The target is a polymerase beta nucleotidyltransferase domain-containing protein from Xanthomonadaceae.

Its sequence is: MDLEVIEAVLLKWARQEPIIAKIHLFGSRLRGDHRPDSDIDIAVELDLSAAPGVDFSDGFATFSRYSEHWEAELAQRLPIPVDLEFYHGPEETPILHAGLERSGKLIYEKFR

The starting design is a 72-residue minibinder: MTPERRRFDRLRRRMEAAVAIIGPFDDGERLRRLFREYEDEPPSEALLEELEEAVLRLERQARKAERRAARQ

Structure prediction before any mutation:
């Protein structure tokens, strides 16, 4: 499956999810060194002002509440599994931040 | 010891076991800090529910890491 097709599906999905602020593609499929069966790696930033309930962890718990459901929805739209990761900037998620700086691509922004 | 404190301590042990499998990563360090921040106060039901959701996700990540490392 072509990367542009993957991006188009992810964009349509993200637009329907009010608590998603940004989506970044990263990992082997962006670098081009992936195996045919490699997961699609996506970093997700949240709009916590749109999220219901209490969150003691600056969004990690909210992400954890939705991530399995989101991965299941995407499995219905893409033939390759999507692996969602929580990103909350360089101070809170420094390891993922460094990975995104090396080879990440911002593909969706709720607030432009 | 109260049932709420027992549940909190059990969740922390589960978190540490998952982190030991995965290794150092952002979500593990954040969750460890959260357990530390609330260690000295009675845990509310809302906090315990949120901690459990986060621990369950870490345990799923640990299983993914084990599958990627294993060549069955």
């Amino acid at each position: 499956m072509d990367l542009e097709v993957i991006e188009a599906v992810l964009l349509k999905w993200a637009r329907q999810e009010p608590i998603i602020a940004k989506i970044h593609l990263f990992g082997s499929r962006l670098r081009g060194d992936h195996r045919p069966d490699s997961d699609i790696d996506i970093a997700v930033e949240l709009d916590l002002s749109a999220a219901p309930g209490v969150d003691f962890s600056d969004g990690f718990a909210t992400f954890s509440r939705y991530s399995e459901h989101w991965e299941a929805e995407l499995a219905q739209r893409l033939p390759i599994p999507v692996d969602l990761e929580f990103y909350h900037g360089p101070e809170e998620t420094p390891i993922l931040h460094a990975g995104l700086e090396r080879s990440g691509k911002l593909i969706y922004e709720k607030f432009r | 010891m109260t049932p709420e404190r027992r549940r909190f301590d059990r969740l922390r042990r589960r978190m540490e076991a998952a982190v030991a499998i995965i290794g150092p990563f952002d979500d593990g360090e954040r969750l460890r800090r959260l357990f530390r921040e609330y260690e000295d106060e009675p845990p509310s039901e809302a906090l315990l529910e949120e901690l459990e959701e986060a621990v369950l996700r870490l345990e799923r990540q640990a299983r993914k890491a084990e599958r990627r490392a294993a060549r069955q």

The site on the target includes a loop from V54 to D58, which carries F56, and the following helix, which presents F60, A61, F63, S64, R65, S67, E68 and E71. Nearby lie the strand residues L84 and F86, then H88 and the stretch from E92 to L96. The binder faces this surface with its second and third helices and the loop leading into helix 2.

All structures and outcomes here are computed predictions, with no measured affinities behind them. Every mutation is in the binder, and each variant is made from and compared with the reference, the best design so far.

Is the interaction with the target likely to be reinforced by D27V together with E50V? No, it is predicted to stay about as it is. In the binder's loop, V27 rests against target F60 as the aspartate does. On helix 3, V50 still touches target D55, F56 and A61. It removes a negative charge close to target D55 but gives up hydrogen bonds to target S57 and the F56 backbone, so gains and losses may cancel. The starting design remains the reference.

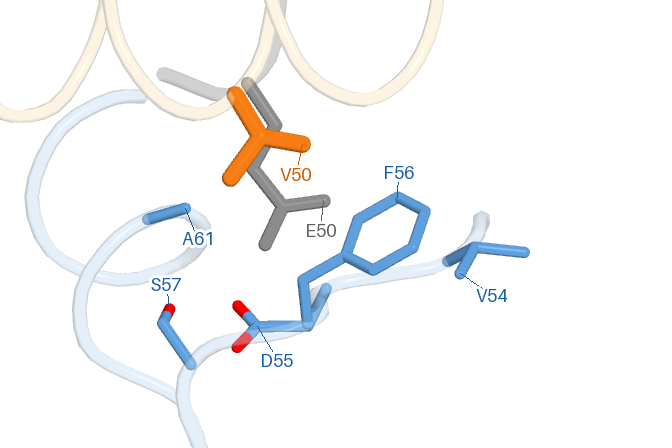
E50V is shown near target D55, F56, S57 and A61, with the old side chain in gray, the new one in orange and target residues in blue. These views use one predicted model apiece and draw its polar contacts as dashes; the text follows the consensus of the predictions, so the two can differ.

Does binding survive D26A intact? No, it is predicted to weaken. The binder's loop residue D26 lies against target T93 and I95 and hydrogen-bonds to the backbone of target I95 and L96. A carboxylate suits exposed backbone NH groups, whereas a methyl group cannot bond to them. The variant cannot be placed reliably on the target, plausibly because this anchor is gone, and it is set aside.

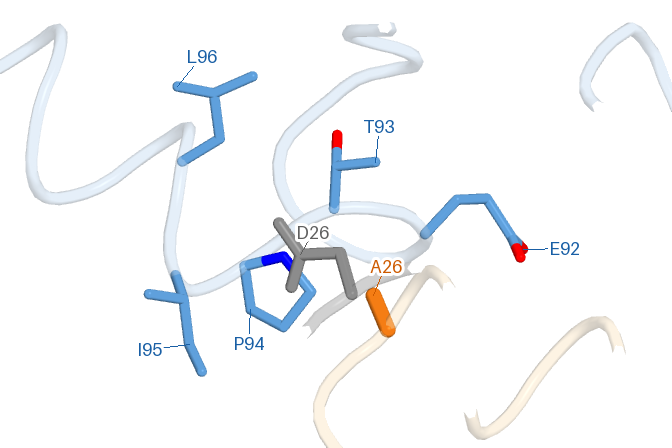
D26A is shown beside the target stretch from E92 to L96.

Does the D26G variant retain, exceed or fall short of the binding of the reference? It falls short in the prediction, and its position on the target is again uncertain. Glycine has no side chain to reach the backbone of target I95 and L96, and it may also loosen the binder's loop. D26 stays.

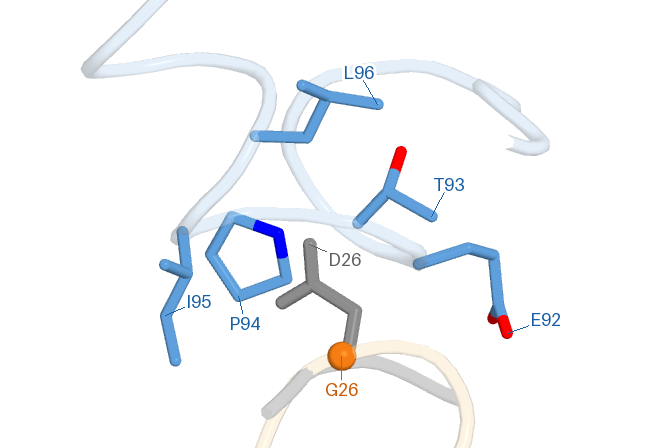
D26G is shown near target T93, I95 and L96, with the variant laid onto the earlier design's pose.

How would binding shift if the binder took on A54T? It is predicted to strengthen. On helix 3, A54 touches only target F60, while threonine reaches both F60 and A61. Its short, branched side chain probably fills the space over this nonpolar patch more fully. The A54T variant becomes the reference.

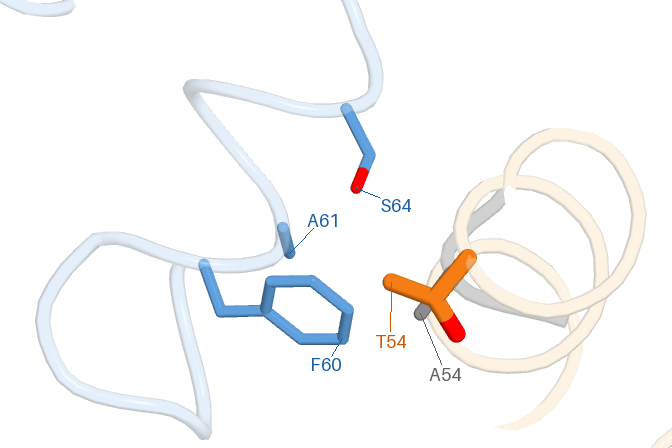
A54T is shown with target F60, A61 and S64.

Is R30K likely to reinforce the interaction? No, modelled binding is about the same. On helix 2, lysine keeps the arginine's hydrogen bond to the target S57 backbone, its contact with target F60 and its salt bridge to target E92. It adds a salt bridge to target D58, while binder R57 loses a hydrogen bond to the target L84 backbone. One long, positive side chain seems to serve as well as the other, and R30 stays.

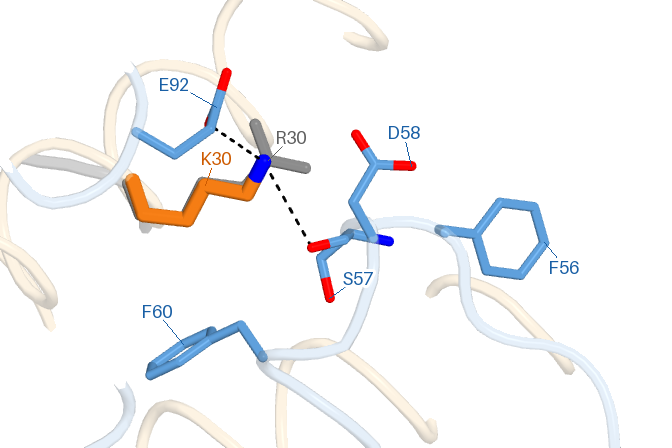
R30K is shown with target S57, D58, F60 and E92.

Does binding come through D26E intact? No, it is predicted to weaken sharply, and no dependable bound arrangement emerges. Glutamate keeps the charge but adds a methylene group, which probably puts the carboxylate out of register with the backbone of target I95 and L96. Charge alone appears insufficient here, and the reference is unchanged.

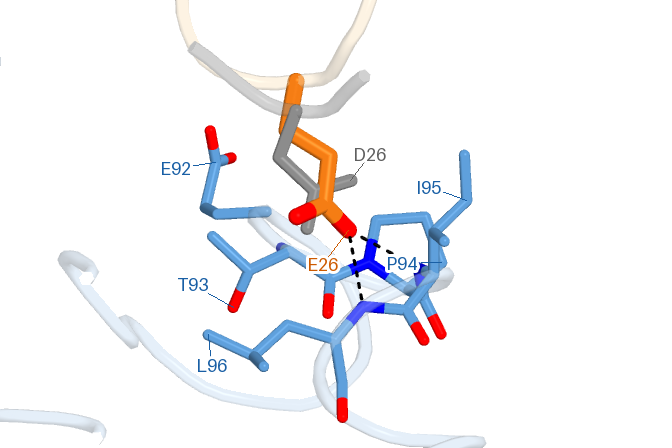
D26E is shown alongside target T93, P94, I95 and L96.

Does the R60H variant match, exceed or fall short of the reference? It roughly matches it in predicted binding. On helix 3, binder R60 lies against target E68 and forms a salt bridge with it. Histidine keeps the contact and offers a hydrogen bond instead, which suggests that the full positive charge is dispensable. The mutation is not carried forward.

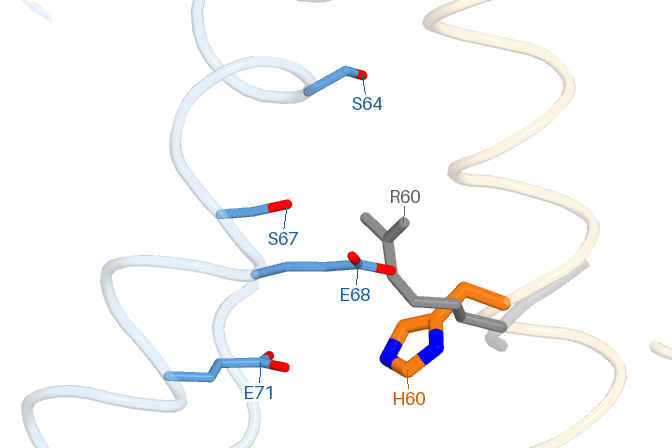
R60H is shown with target S64, S67, E68 and E71.

What would happen to binding if the binder took on L47G? It would be expected to weaken. L47, on helix 3, joins binder L34, Y38 and A46 around the ring of target F56. Glycine makes no lasting contact with the target, and those neighbors lose the ring too. The leucine therefore seems to support a whole hydrophobic pocket, and glycine may also destabilize the helix. L47 is kept.

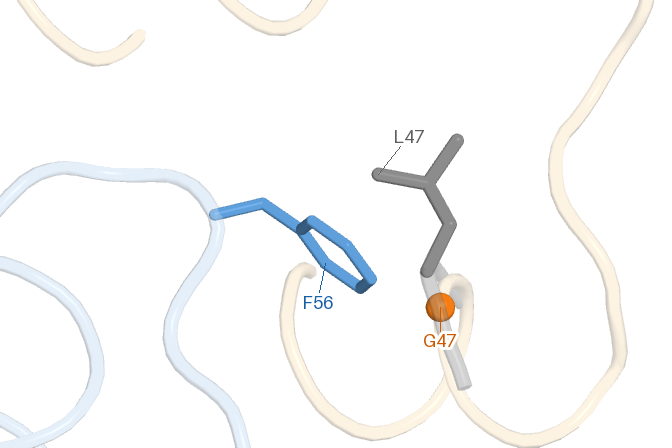
L47G is shown with target F56.

Is the interaction likely to be reinforced by R57Y? Yes, and the predicted gain is large. On helix 3, R57 lies against target F63 and S64 and hydrogen-bonds to target S67 and the L84 backbone. Tyrosine gives up those bonds and settles against target F60, F63, S64 and S67. A broad, rigid ring probably suits the target's phenylalanines better than a flexible, charged chain does. This variant, carrying T54 and Y57, becomes the reference.

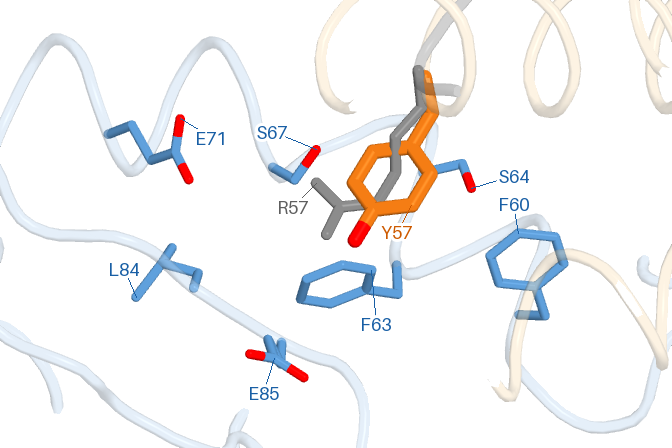
R57Y is shown with target F60, F63, S64, S67 and L84.

Does binding survive R30L intact? Yes, and it is predicted to improve. The arginine's salt bridge to target E92 and hydrogen bond to the target S57 backbone disappear. Leucine instead nestles against target F60, F86 and E92, and binder L58 now reaches target F60 as well. Since lysine makes little difference here, the likely benefit is a compact, uncharged side chain beside aromatic rings. L30 joins the reference.

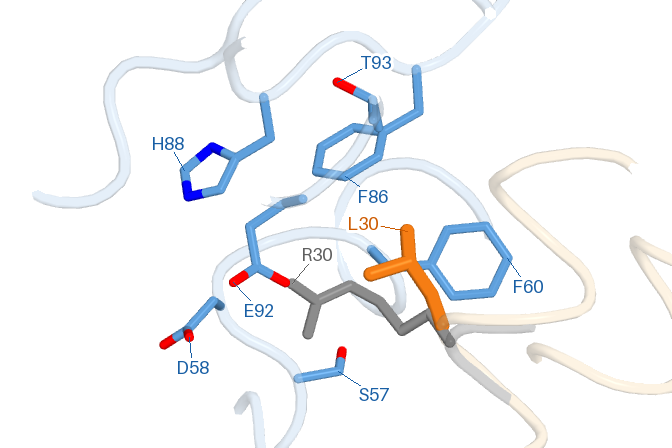
R30L is shown with target S57, F60, F86 and E92.

Does the R60E variant retain, exceed or fall short of the reference's binding? It is predicted to retain it. Glutamate loses the arginine's hydrogen bond to target S67 and salt bridge to target E68, and finds no steady partner of its own. As with histidine, the position appears to contribute little, perhaps because water competes for these polar groups. The reference keeps R60.

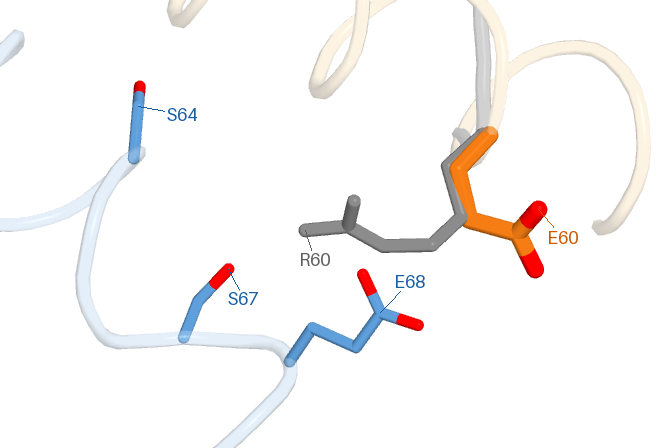
R60E is shown with target S64, S67 and E68.

How would binding shift with D26I? The prediction is a steep drop. Isoleucine only grazes target I95, and its side chain cannot make the aspartate's hydrogen bonds. Binder D27 takes over contact with target T93 and I95, including a bond to the I95 backbone, but both it and binder L58 lose target F60. The neighboring aspartate seems a poor stand-in, and D26 remains.

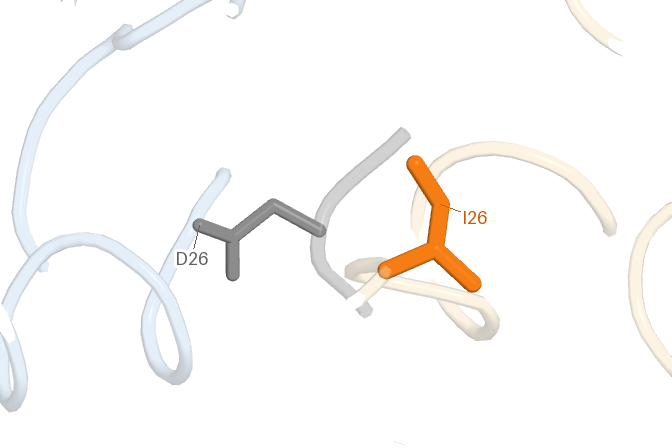
D26I is shown with the old binder laid onto the new pose and no target residue close enough to draw.

Is T54Q likely to reinforce the interaction? No, it is expected to undermine it. Glutamine touches target F60 and A61 just as threonine does, so the contacts do not explain the decline. A longer, flexible side chain with a polar amide may be more costly to bury on this patch. The reference keeps T54.

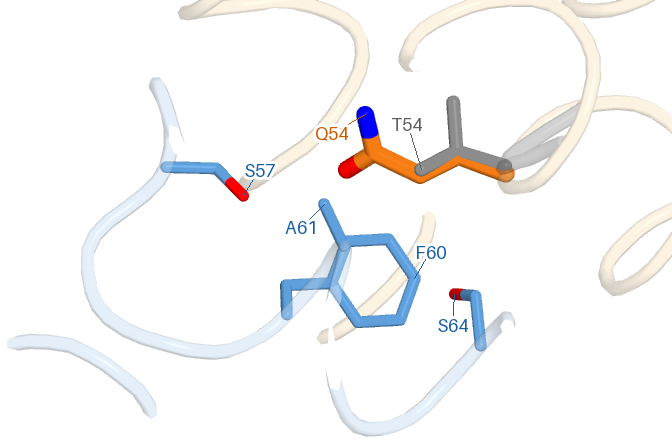
T54Q is shown with target S57, F60, A61 and S64.

Does binding hold up under F35W? No, modelled binding is far weaker. Neither residue at this helix 2 position makes sustained contact with the target, so the effect is probably indirect, with the larger ring disturbing how the binder's helices fit together. Consistent with that, binder L30 loses target F86 and E92, and binder L31 replaces L58 against target F60. The mutation is dropped.

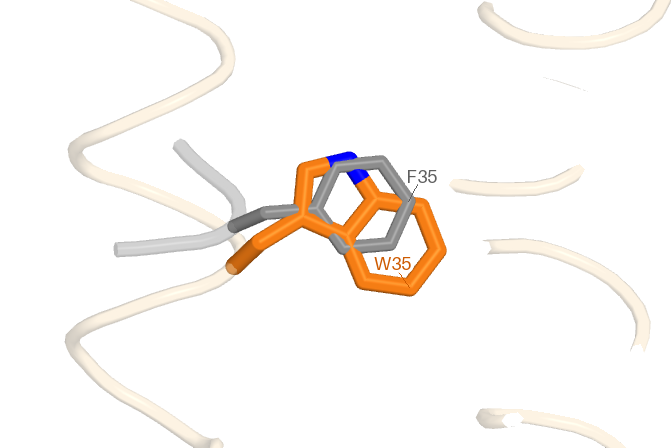
F35W is shown with no target residue near enough to draw.

Does a variant with F25M and Y57R retain, exceed or fall short of the reference's binding? It is predicted to fall short. At loop position 25, either side chain only brushes target I95. Arginine at 57 regains its hydrogen bonds to target S67 and the L84 backbone but lacks the tyrosine's contact with target F60. The result for R57Y alone points to this reversal as the likely cause, though a contribution from F25M cannot be separated out. Neither mutation is kept.

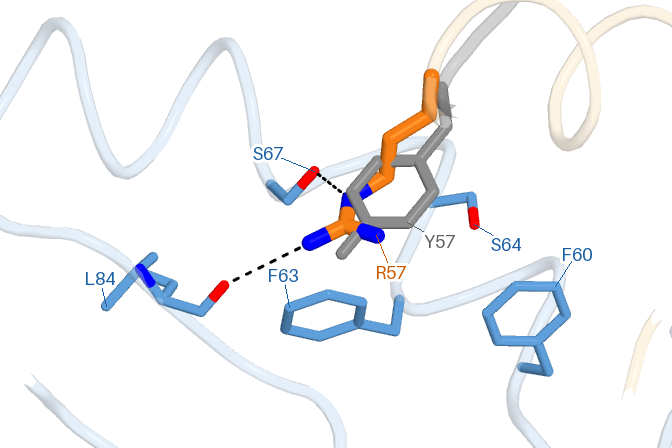
Y57R is shown with target F60, F63, S64, S67 and L84.

How would binding shift if the binder took on both E50N and T54I? It would be expected to strengthen. N50 removes the negative charge near target D55, keeps the hydrogen bond to the target F56 backbone and trades the one to target S57 for one to the target V54 backbone. I54 covers target F60 and A61 with a side chain branched like threonine but wholly nonpolar.

The surroundings adjust too. Binder F25 reaches target F60 and binder D27 hydrogen-bonds to target H88, while binder L30 loses target F60 and F86 and binder L58 loses target F60. Both mutations make chemical sense, but neither is tested alone, so the credit belongs to the pair. Both enter the reference.

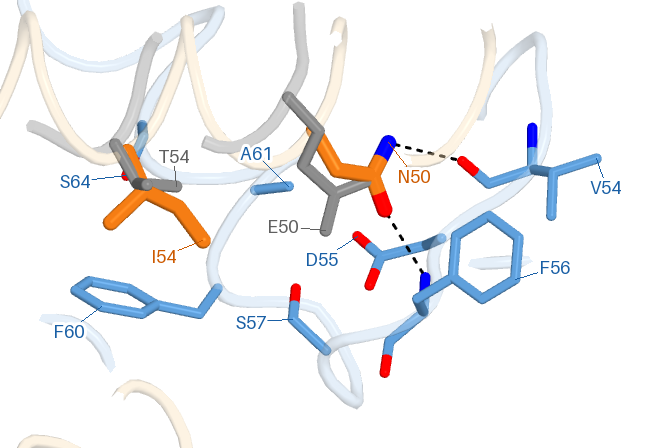
E50N and T54I are shown with target V54, D55, F56, F60 and A61.

Is the interaction likely to be reinforced by D26L together with L47F? No, predicted binding weakens. L26 scarcely reaches target I95 and loses the backbone hydrogen bonds. Binder D27 again bonds to the target I95 backbone instead, giving up its contact with target F60 and its hydrogen bond to target H88. F47 meets target F56 as leucine does. The other replacements of D26 make D26L the likelier cause, while the effect of L47F alone is unknown. The reference stands.

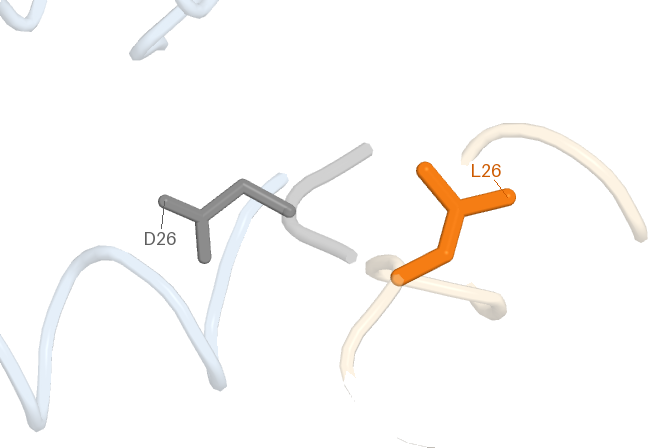
D26L is shown with the old binder laid onto the new pose and no target residue within drawing distance.

The best design overall carries R30L, E50N, A54I and R57Y relative to the start. It is predicted to bind far better than the starting design, and its interface is modelled with confidence.

Its sequence is: MTPERRRFDRLRRRMEAAVAIIGPFDDGELLRRLFREYEDEPPSEALLENLEEIVLYLERQARKAERRAARQ

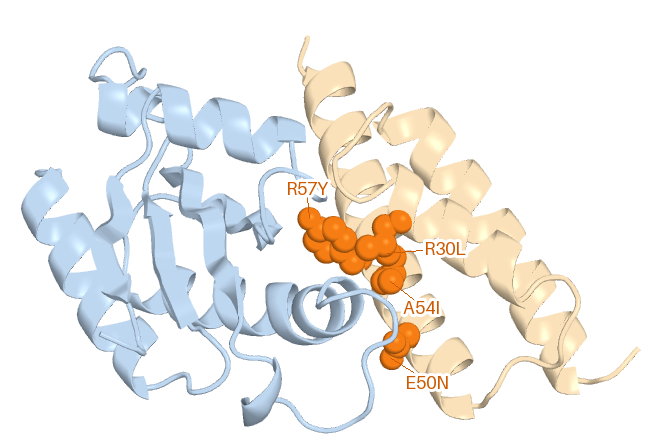
The whole final complex is shown with the target in pale blue, the binder in pale orange and the side chains that differ from the start as orange spheres.

The predictions favor a binder that combines a precise polar anchor with nonpolar cover for the target's phenylalanines. The anchor is aspartate at binder position 26, bonded to the backbone of target I95 and L96. Target F56 is best enclosed by a hydrophobic pocket, here binder L47 with L34, Y38 and A46. Around target F60, A61 and F63, the favored binder residues are tyrosine at 57 and a branched side chain at 54, with leucine preferred to a positive residue nearby at 30. Isoleucine at 54 does well when paired with a neutral, hydrogen-bonding asparagine at 50, facing the target's acidic loop.

Salt bridges from binder positions 30 and 60 bring little predicted benefit. The changes to avoid are replacing binder D26, even with glutamate, stripping the side chain from 47, placing glutamine at 54 or arginine at 57, and enlarging F35 to tryptophan behind the interface.